The target is a DUF2922 domain-containing protein. Its binding site runs along a helix and takes in a neighbouring loop and parts of the strands.

Target sequence: MKTLQLNFVTEIGKNYTMTIVSPKEGLTSEEVLQVMESLISQNYITTTSGALKTIKSAKLIDRTEQILFENK

Starting nanobody (VHH): EVQVVESGGGLVQPGGSLRLSCAASGFTSSLGAGLMAWYRQAPGNQHERVAIISRSGTTLYRDSVKGRFTISRDNAKNTGYLQMNSLKSEDTAVYYCATYELGPGPFSPFKRYWGQGTQVTVSS

Predicted structure:
Amino acid sequence: MKTLQLNFVTEIGKNYTMTIVSPKEGLTSEEVLQVMESLISQNYITTTSGALKTIKSAKLIDRTEQILFENK
Amino acid sequence: EVQVVESGGGLVQPGGSLRLSCAASGFTSSLGAGLMAWYRQAPGNQHERVAIISRSGTTLYRDSVKGRFTISRDNAKNTGYLQMNSLKSEDTAVYYCATYELGPGPFSPFKRYWGQGTQVTVSS
Repeated sequence: MKTLQLNFVTEIGKNYTMTIVSPKEGLTSEEVLQVMESLISQNYITTTSGALKTIKSAKLIDRTEQILFENK
Repeated sequence: EVQVVESGGGLVQPGGSLRLSCAASGFTSSLGAGLMAWYRQAPGNQHERVAIISRSGTTLYRDSVKGRFTISRDNAKNTGYLQMNSLKSEDTAVYYCATYELGPGPFSPFKRYWGQGTQVTVSS
């Protein structure tokens, strides 16, 4: 299962992470950067630590599980 | 209509420097340009992204130019810059500015606008 983590720094310097489950396939760094910039510039999100101010990083995480055993 | 105009190209010796400018205008949004990027294309090659800068100042660089090129922007003028230092013959290409319009929502498709290009030639 893939998730996209968008990491920001807020106005008062706190980290804020937005997580998107099952992001679009084939995302480019340009598309992700544009989304993060839009979230900052258009001020769609206010956190308890203020508005989003700085783009810190973005991570695409692909997690797989192997079931070693399972009882019915 | 959004217009993008590059300038600052030229002929320079290896180890030299050039500064490219990208002037953008005609945005319908009051925020002006979103992302601004520099691409380049040498004969026989595909376009490759050299650097990109967000409105808030986040930069990404192609590995082959890191430490030598610096992208910057002036948001009030909707103008981007690429400072190219320690130029190598491999940097010879037509350089294109791309600018992006901020969309109506964070997940909307964005529009990308290209300039006509400016030639950079690094030769002895």

All structures and outcomes here come from computational prediction, and none has been confirmed by experiment. Residues are numbered sequentially along each chain, not by an antibody scheme. Each round mutates the nanobody and compares it with the baseline, the best design so far; mutations carry forward only when they create a new baseline.

## Round 1: positions 55 and 110

Arg55 to Lys with Phe110 to Ser is predicted to be neutral. In CDR2, lysine preserves the positive charge, the packing against target Glu37 and the backbone hydrogen bond to it. In CDR3, the smaller serine still meets target Gln34 but no longer reaches Glu31.

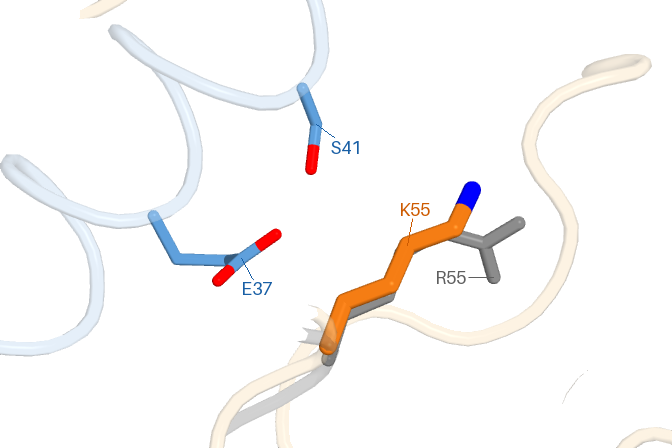
Arg55 to Lys near target Glu37 and Ser41, with the old side chain gray, the new one orange and target residues blue. Throughout, dashed lines are the polar contacts of just the one model drawn; the text follows the consensus of the predictions, so the two can differ.

## Round 2: position 108

Ser108 to Gly leaves predicted binding about the same. Neither residue makes a lasting contact with the target from this CDR3 position, which may explain the tolerance.

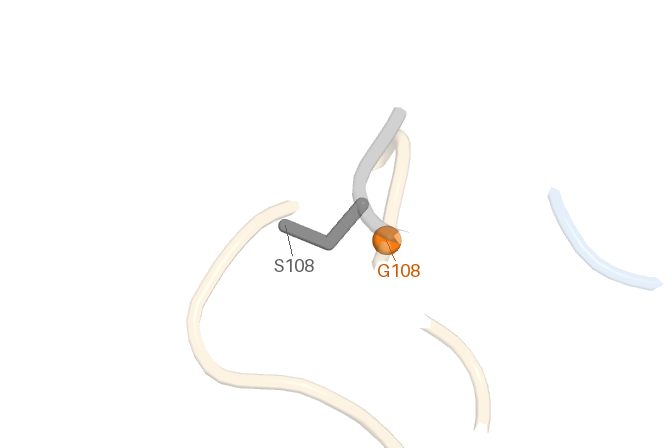
Ser108 to Gly, with no target residue close enough to show.

## Round 3: positions 35 and 101

Leu35 to Arg with Glu101 to Asp is predicted to impair binding severely, and the complex can no longer be modelled reliably. In the baseline, Leu35 of CDR1 rests on target Leu33 and Gln34, while Glu101 of CDR3 only grazes that glutamine. A long, charged arginine may suit this partly nonpolar patch poorly, but either mutation could be responsible.

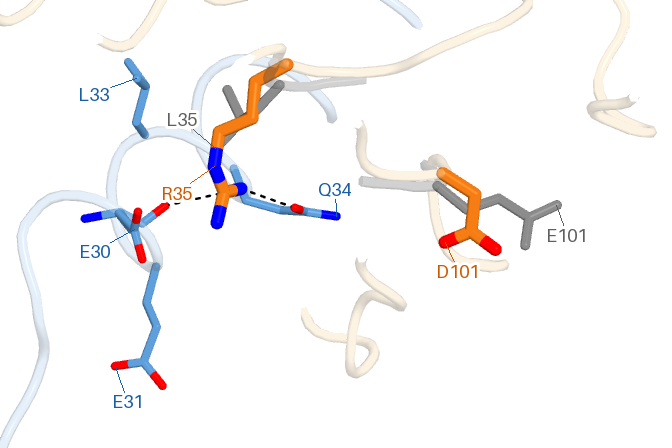
Leu35 to Arg and Glu101 to Asp near target Glu30, Glu31, Leu33 and Gln34.

## Round 4: position 102

Leu102 to Phe is predicted to improve binding. The CDR3 leucine only skims the helix, whereas phenylalanine lies against target Glu37, Ser38, Ser41 and Gln42. A broad, flat ring can cover successive helical turns even when their side chains are polar, which probably explains the gain. This design becomes the baseline.

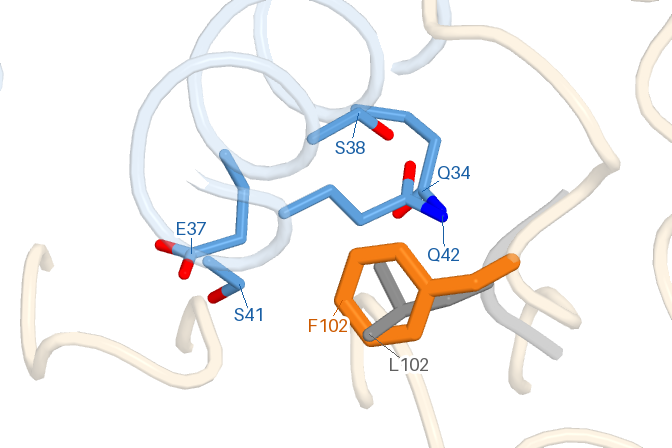
Leu102 to Phe beside target Gln34, Glu37, Ser38, Ser41 and Gln42.

## Round 5: position 55

Arg55 to Tyr gives a poorer predicted binder. Tyrosine still touches target Glu37 but offers no positive charge to complement it, a plausible cost. Elsewhere, hydrogen bonds from binder Tyr100 to target Glu30 and from binder Gly103 to target Gln42 disappear.

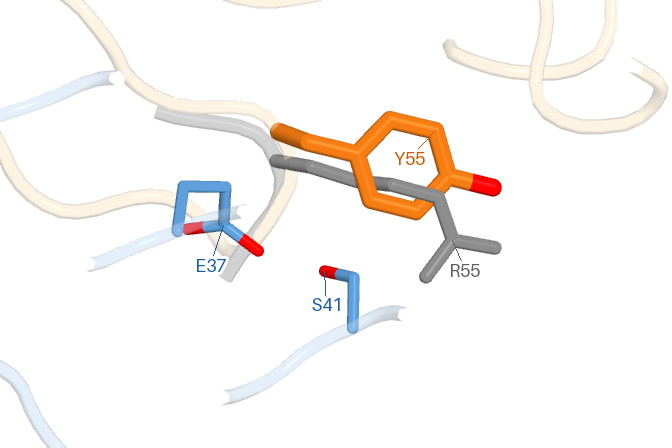
Arg55 to Tyr near target Glu37 and Ser41.

## Round 6: position 54

Ser54 to Arg brings a large predicted loss. The small CDR2 serine sits against target Glu37 and hydrogen bonds to it; with arginine, no dependable binding arrangement emerges. Opposite charges might be expected to attract, but there is probably too little room for so long a side chain.

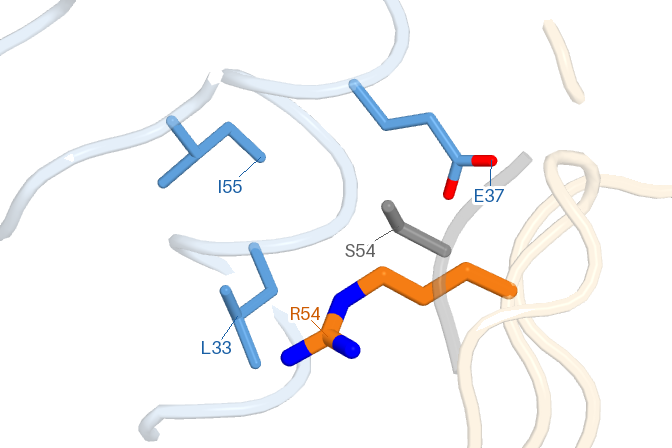
Ser54 to Arg beside target Leu33, Glu37 and Ile55.

## Round 7: position 56

Ser56 to Gly makes little difference to predicted binding. Serine bonds to target Glu37 through both backbone and side chain, while glycine hardly reaches it. These CDR2 hydrogen bonds appear dispensable, perhaps because water can replace them. The baseline keeps serine.

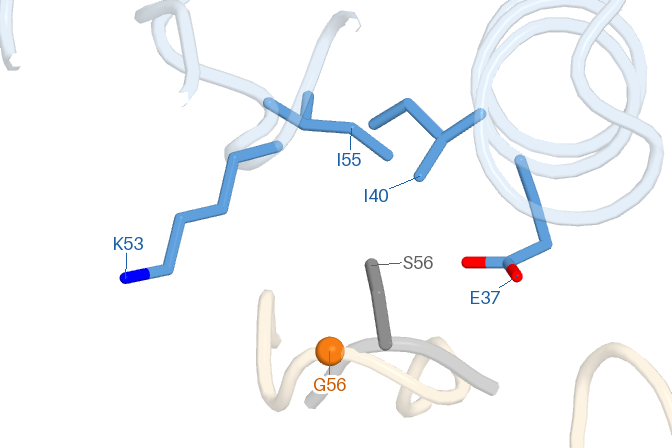
Ser56 to Gly near target Glu37, Ile40, Lys53 and Ile55.

## Round 8: positions 102 and 106

Phe102 to Ser with Pro106 to Val is predicted to be deleterious. Serine gives up the ring's packing along the helix. Valine retains proline's contacts with target Leu39 and Tyr44 and adds Ser38, so the missing ring is the likelier cause, although the pairing leaves this uncertain.

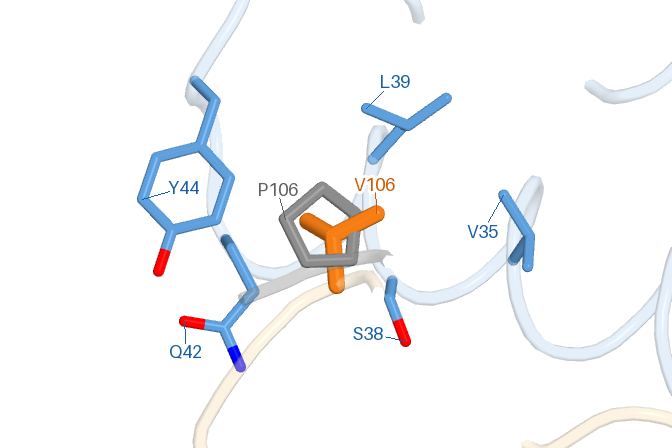
Pro106 to Val among target Val35, Ser38, Leu39, Gln42 and Tyr44.

## Round 9: positions 35 and 54

Leu35 to Val with Ser54 to Thr yields a predicted gain. Valine stays against target Leu33 and Gln34 but loses touch with Glu30. Threonine preserves the hydrogen bond to target Glu37 and adds packing against Leu33 and Ile55, as its extra methyl group might suggest. Neither mutation can be credited alone, and both enter the baseline.

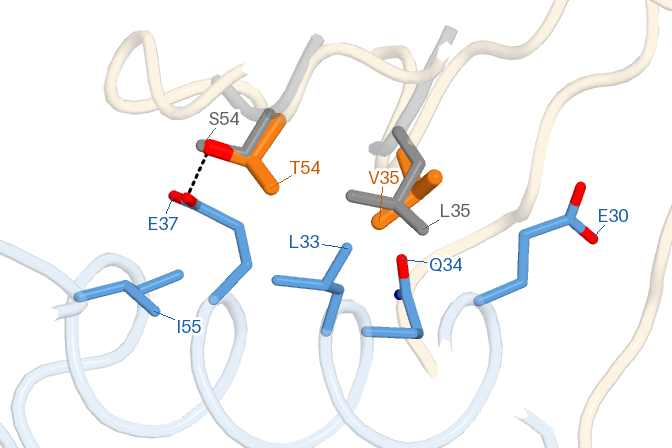
Leu35 to Val and Ser54 to Thr near target Glu30, Leu33, Gln34, Glu37 and Ile55.

## Round 10: position 103

Gly103 to His makes a far poorer predicted binder. Glycine's backbone hydrogen bond to target Gln42 gives way to a glancing contact with Ser38, and binder Leu31 loses its packing against target Ser41 and Gln42. Glycine permits backbone angles that other residues resist, and CDR3 may need that freedom here.

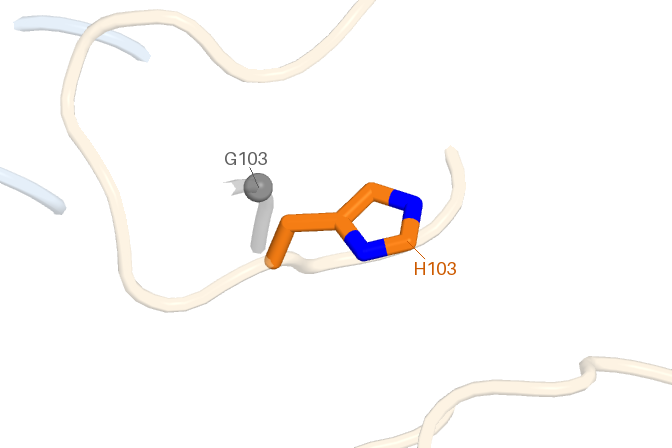
Gly103 to His, with no target residue near enough to be drawn.

## Round 11: positions 55 and 106

Arg55 to Asn with Pro106 to Phe is predicted to impair binding. Asparagine stays against target Glu37 and gains a backbone hydrogen bond, while phenylalanine meets target Leu39 and Tyr44 as proline does. These contacts do not explain the loss; removing arginine's charge or proline's rigidity might.

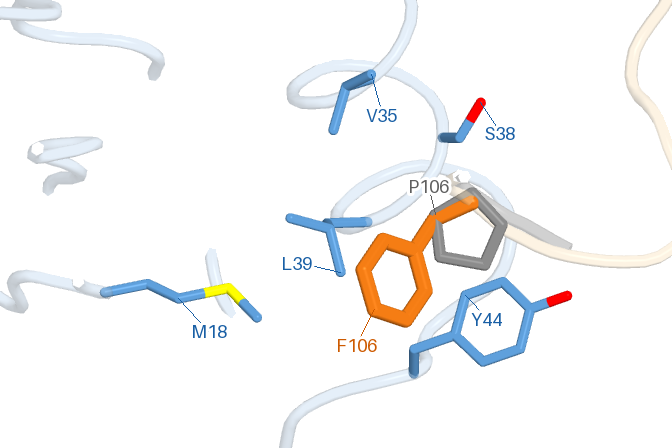
Pro106 to Phe among target Met18, Val35, Ser38, Leu39 and Tyr44.

## Round 12: position 56

Ser56 to Leu results in a predicted loss. Leucine keeps the backbone bond to target Glu37 and trades the side-chain bond for packing against Glu37 and Ile40. Since glycine is tolerated without either bond, added bulk is a likelier problem than the missing hydroxyl.

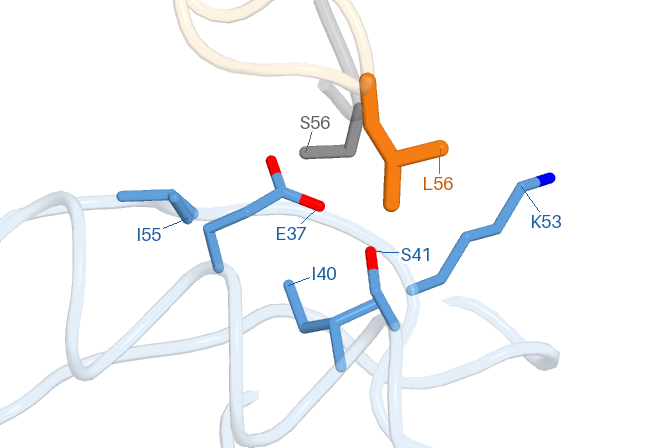
Ser56 to Leu near target Glu37, Ile40, Ser41, Lys53 and Ile55.

## Round 13: positions 102 and 110

Phe102 to His with Phe110 to Arg is predicted to be strongly deleterious. The smaller, more polar histidine only brushes the helix. Arginine keeps contact with target Gln34 and hydrogen bonds to Ser38, but gives up packing against target Leu27, Glu31 and Val35. Reduced packing at either position could contribute.

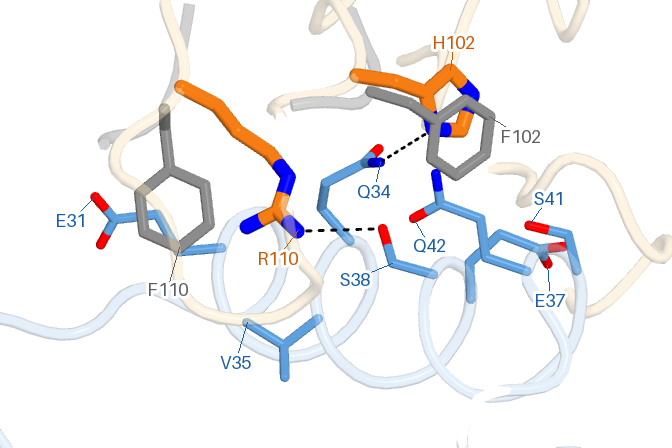
Phe102 to His and Phe110 to Arg along target Glu31, Gln34, Val35, Glu37, Ser38, Ser41 and Gln42.

## Round 14: position 102

Phe102 to Leu causes a large predicted loss. Leucine retains contact with target Ser38 but not with Glu37, Ser41 or Gln42. This reversal isolates the position and suggests that hydrophobicity alone is insufficient without the ring's breadth.

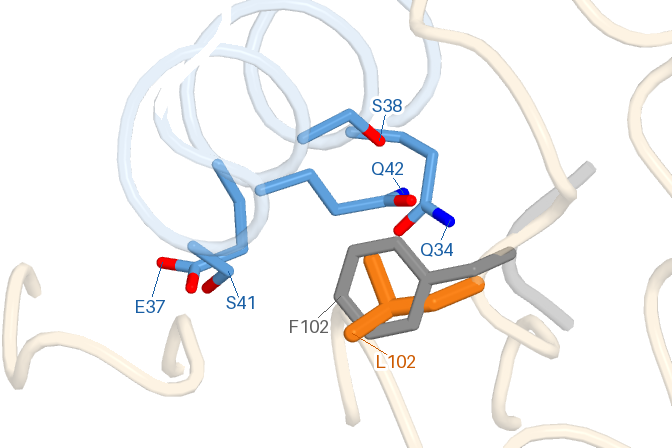
Phe102 to Leu beside target Gln34, Glu37, Ser38, Ser41 and Gln42.

## Round 15: position 56

With Ser56 to Asn, the nanobody is a poorer predicted binder. Asparagine keeps the backbone bond to target Glu37, but its side chain bonds to the backbone of target Lys53 instead. Binder Thr54 also loses its hydrogen bond to target Glu37. A larger residue here, polar or not, seems to disturb the fit.

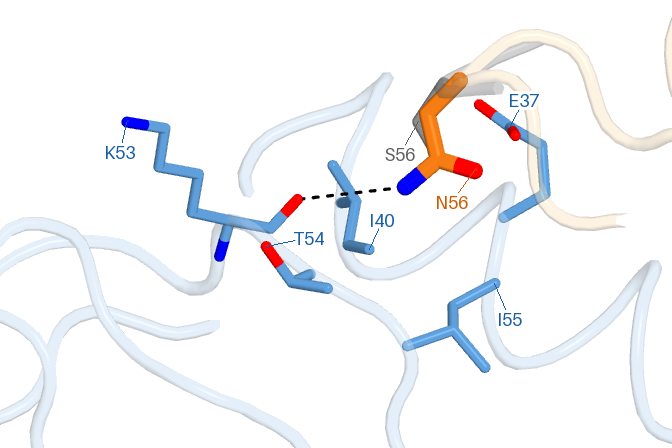
Ser56 to Asn near target Glu37, Ile40, Lys53, Thr54 and Ile55.

## Round 16: positions 37 and 108

Ala37 to Val with Ser108 to Gly is predicted to be beneficial. Valine packs against target Glu30, which alanine scarcely reaches. That glutamate regains a salt bridge with binder Arg49, though it loses a hydrogen bond from binder Tyr100. Position 108 still makes no stable contact, and glycine alone is neutral on an earlier baseline, so better filling by valine is the likelier explanation. Both mutations carry forward.

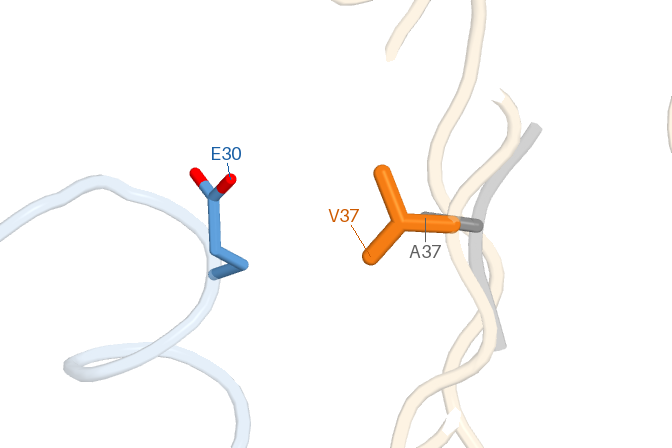
Ala37 to Val beside target Glu30.

## Round 17: positions 52 and 100

Ile52 to Leu with Tyr100 to Gln is predicted to impair binding. Leucine keeps contact with target Leu33, and glutamine with target Gln34, but both positions stop packing against target Glu30. Looser enclosure of that glutamate may be the cause, though the two effects cannot be separated.

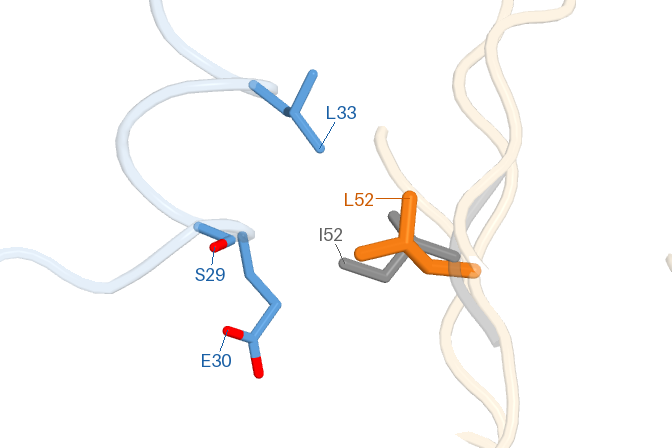
Ile52 to Leu near target Ser29, Glu30 and Leu33.

## The resulting design

The best design comes from round 16 and carries Leu35 to Val, Ala37 to Val, Ser54 to Thr, Leu102 to Phe and Ser108 to Gly. It is a far better predicted binder than the starting nanobody, with an interface modelled at moderate confidence.

Final sequence: EVQVVESGGGLVQPGGSLRLSCAASGFTSSLGAGVMVWYRQAPGNQHERVAIITRSGTTLYRDSVKGRFTISRDNAKNTGYLQMNSLKSEDTAVYYCATYEFGPGPFGPFKRYWGQGTQVTVSS

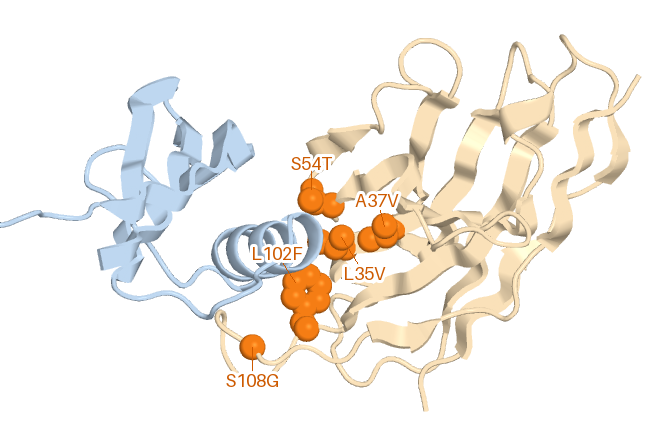
The final complex, with the target pale blue, the binder pale orange and side chains that differ from the start as orange spheres.

## What the target wants

The predictions favor close packing along the target helix. Around target Glu30, the binder supplies nonpolar surface from Val37, Ile52 and Tyr100, a hydrogen bond from Tyr39, and salt bridges from Arg49 and Arg112.

Near target Leu33 and Glu37, they favor compact binder residues: the branched pair Val35 and Thr54, and serine or glycine at 56. A positive side chain appears preferable at binder position 55.

Farther along, the clearest preferences are a phenyl ring at binder position 102 and glycine at 103. Binder Pro106 covers target Leu39 and Tyr44, while binder Phe107 and Phe110 meet target Val35, although serine at 110 is tolerated in one pairing.

The predictions argue against arginine at binder position 54, tyrosine at 55, larger residues at 56, histidine at 103 and replacing Phe102. Arginine at 35 and substitutions at 106 are also suspect, though tested only in pairs. Even beside the target's glutamates, added positive charge appears to be no substitute for a side chain that fits.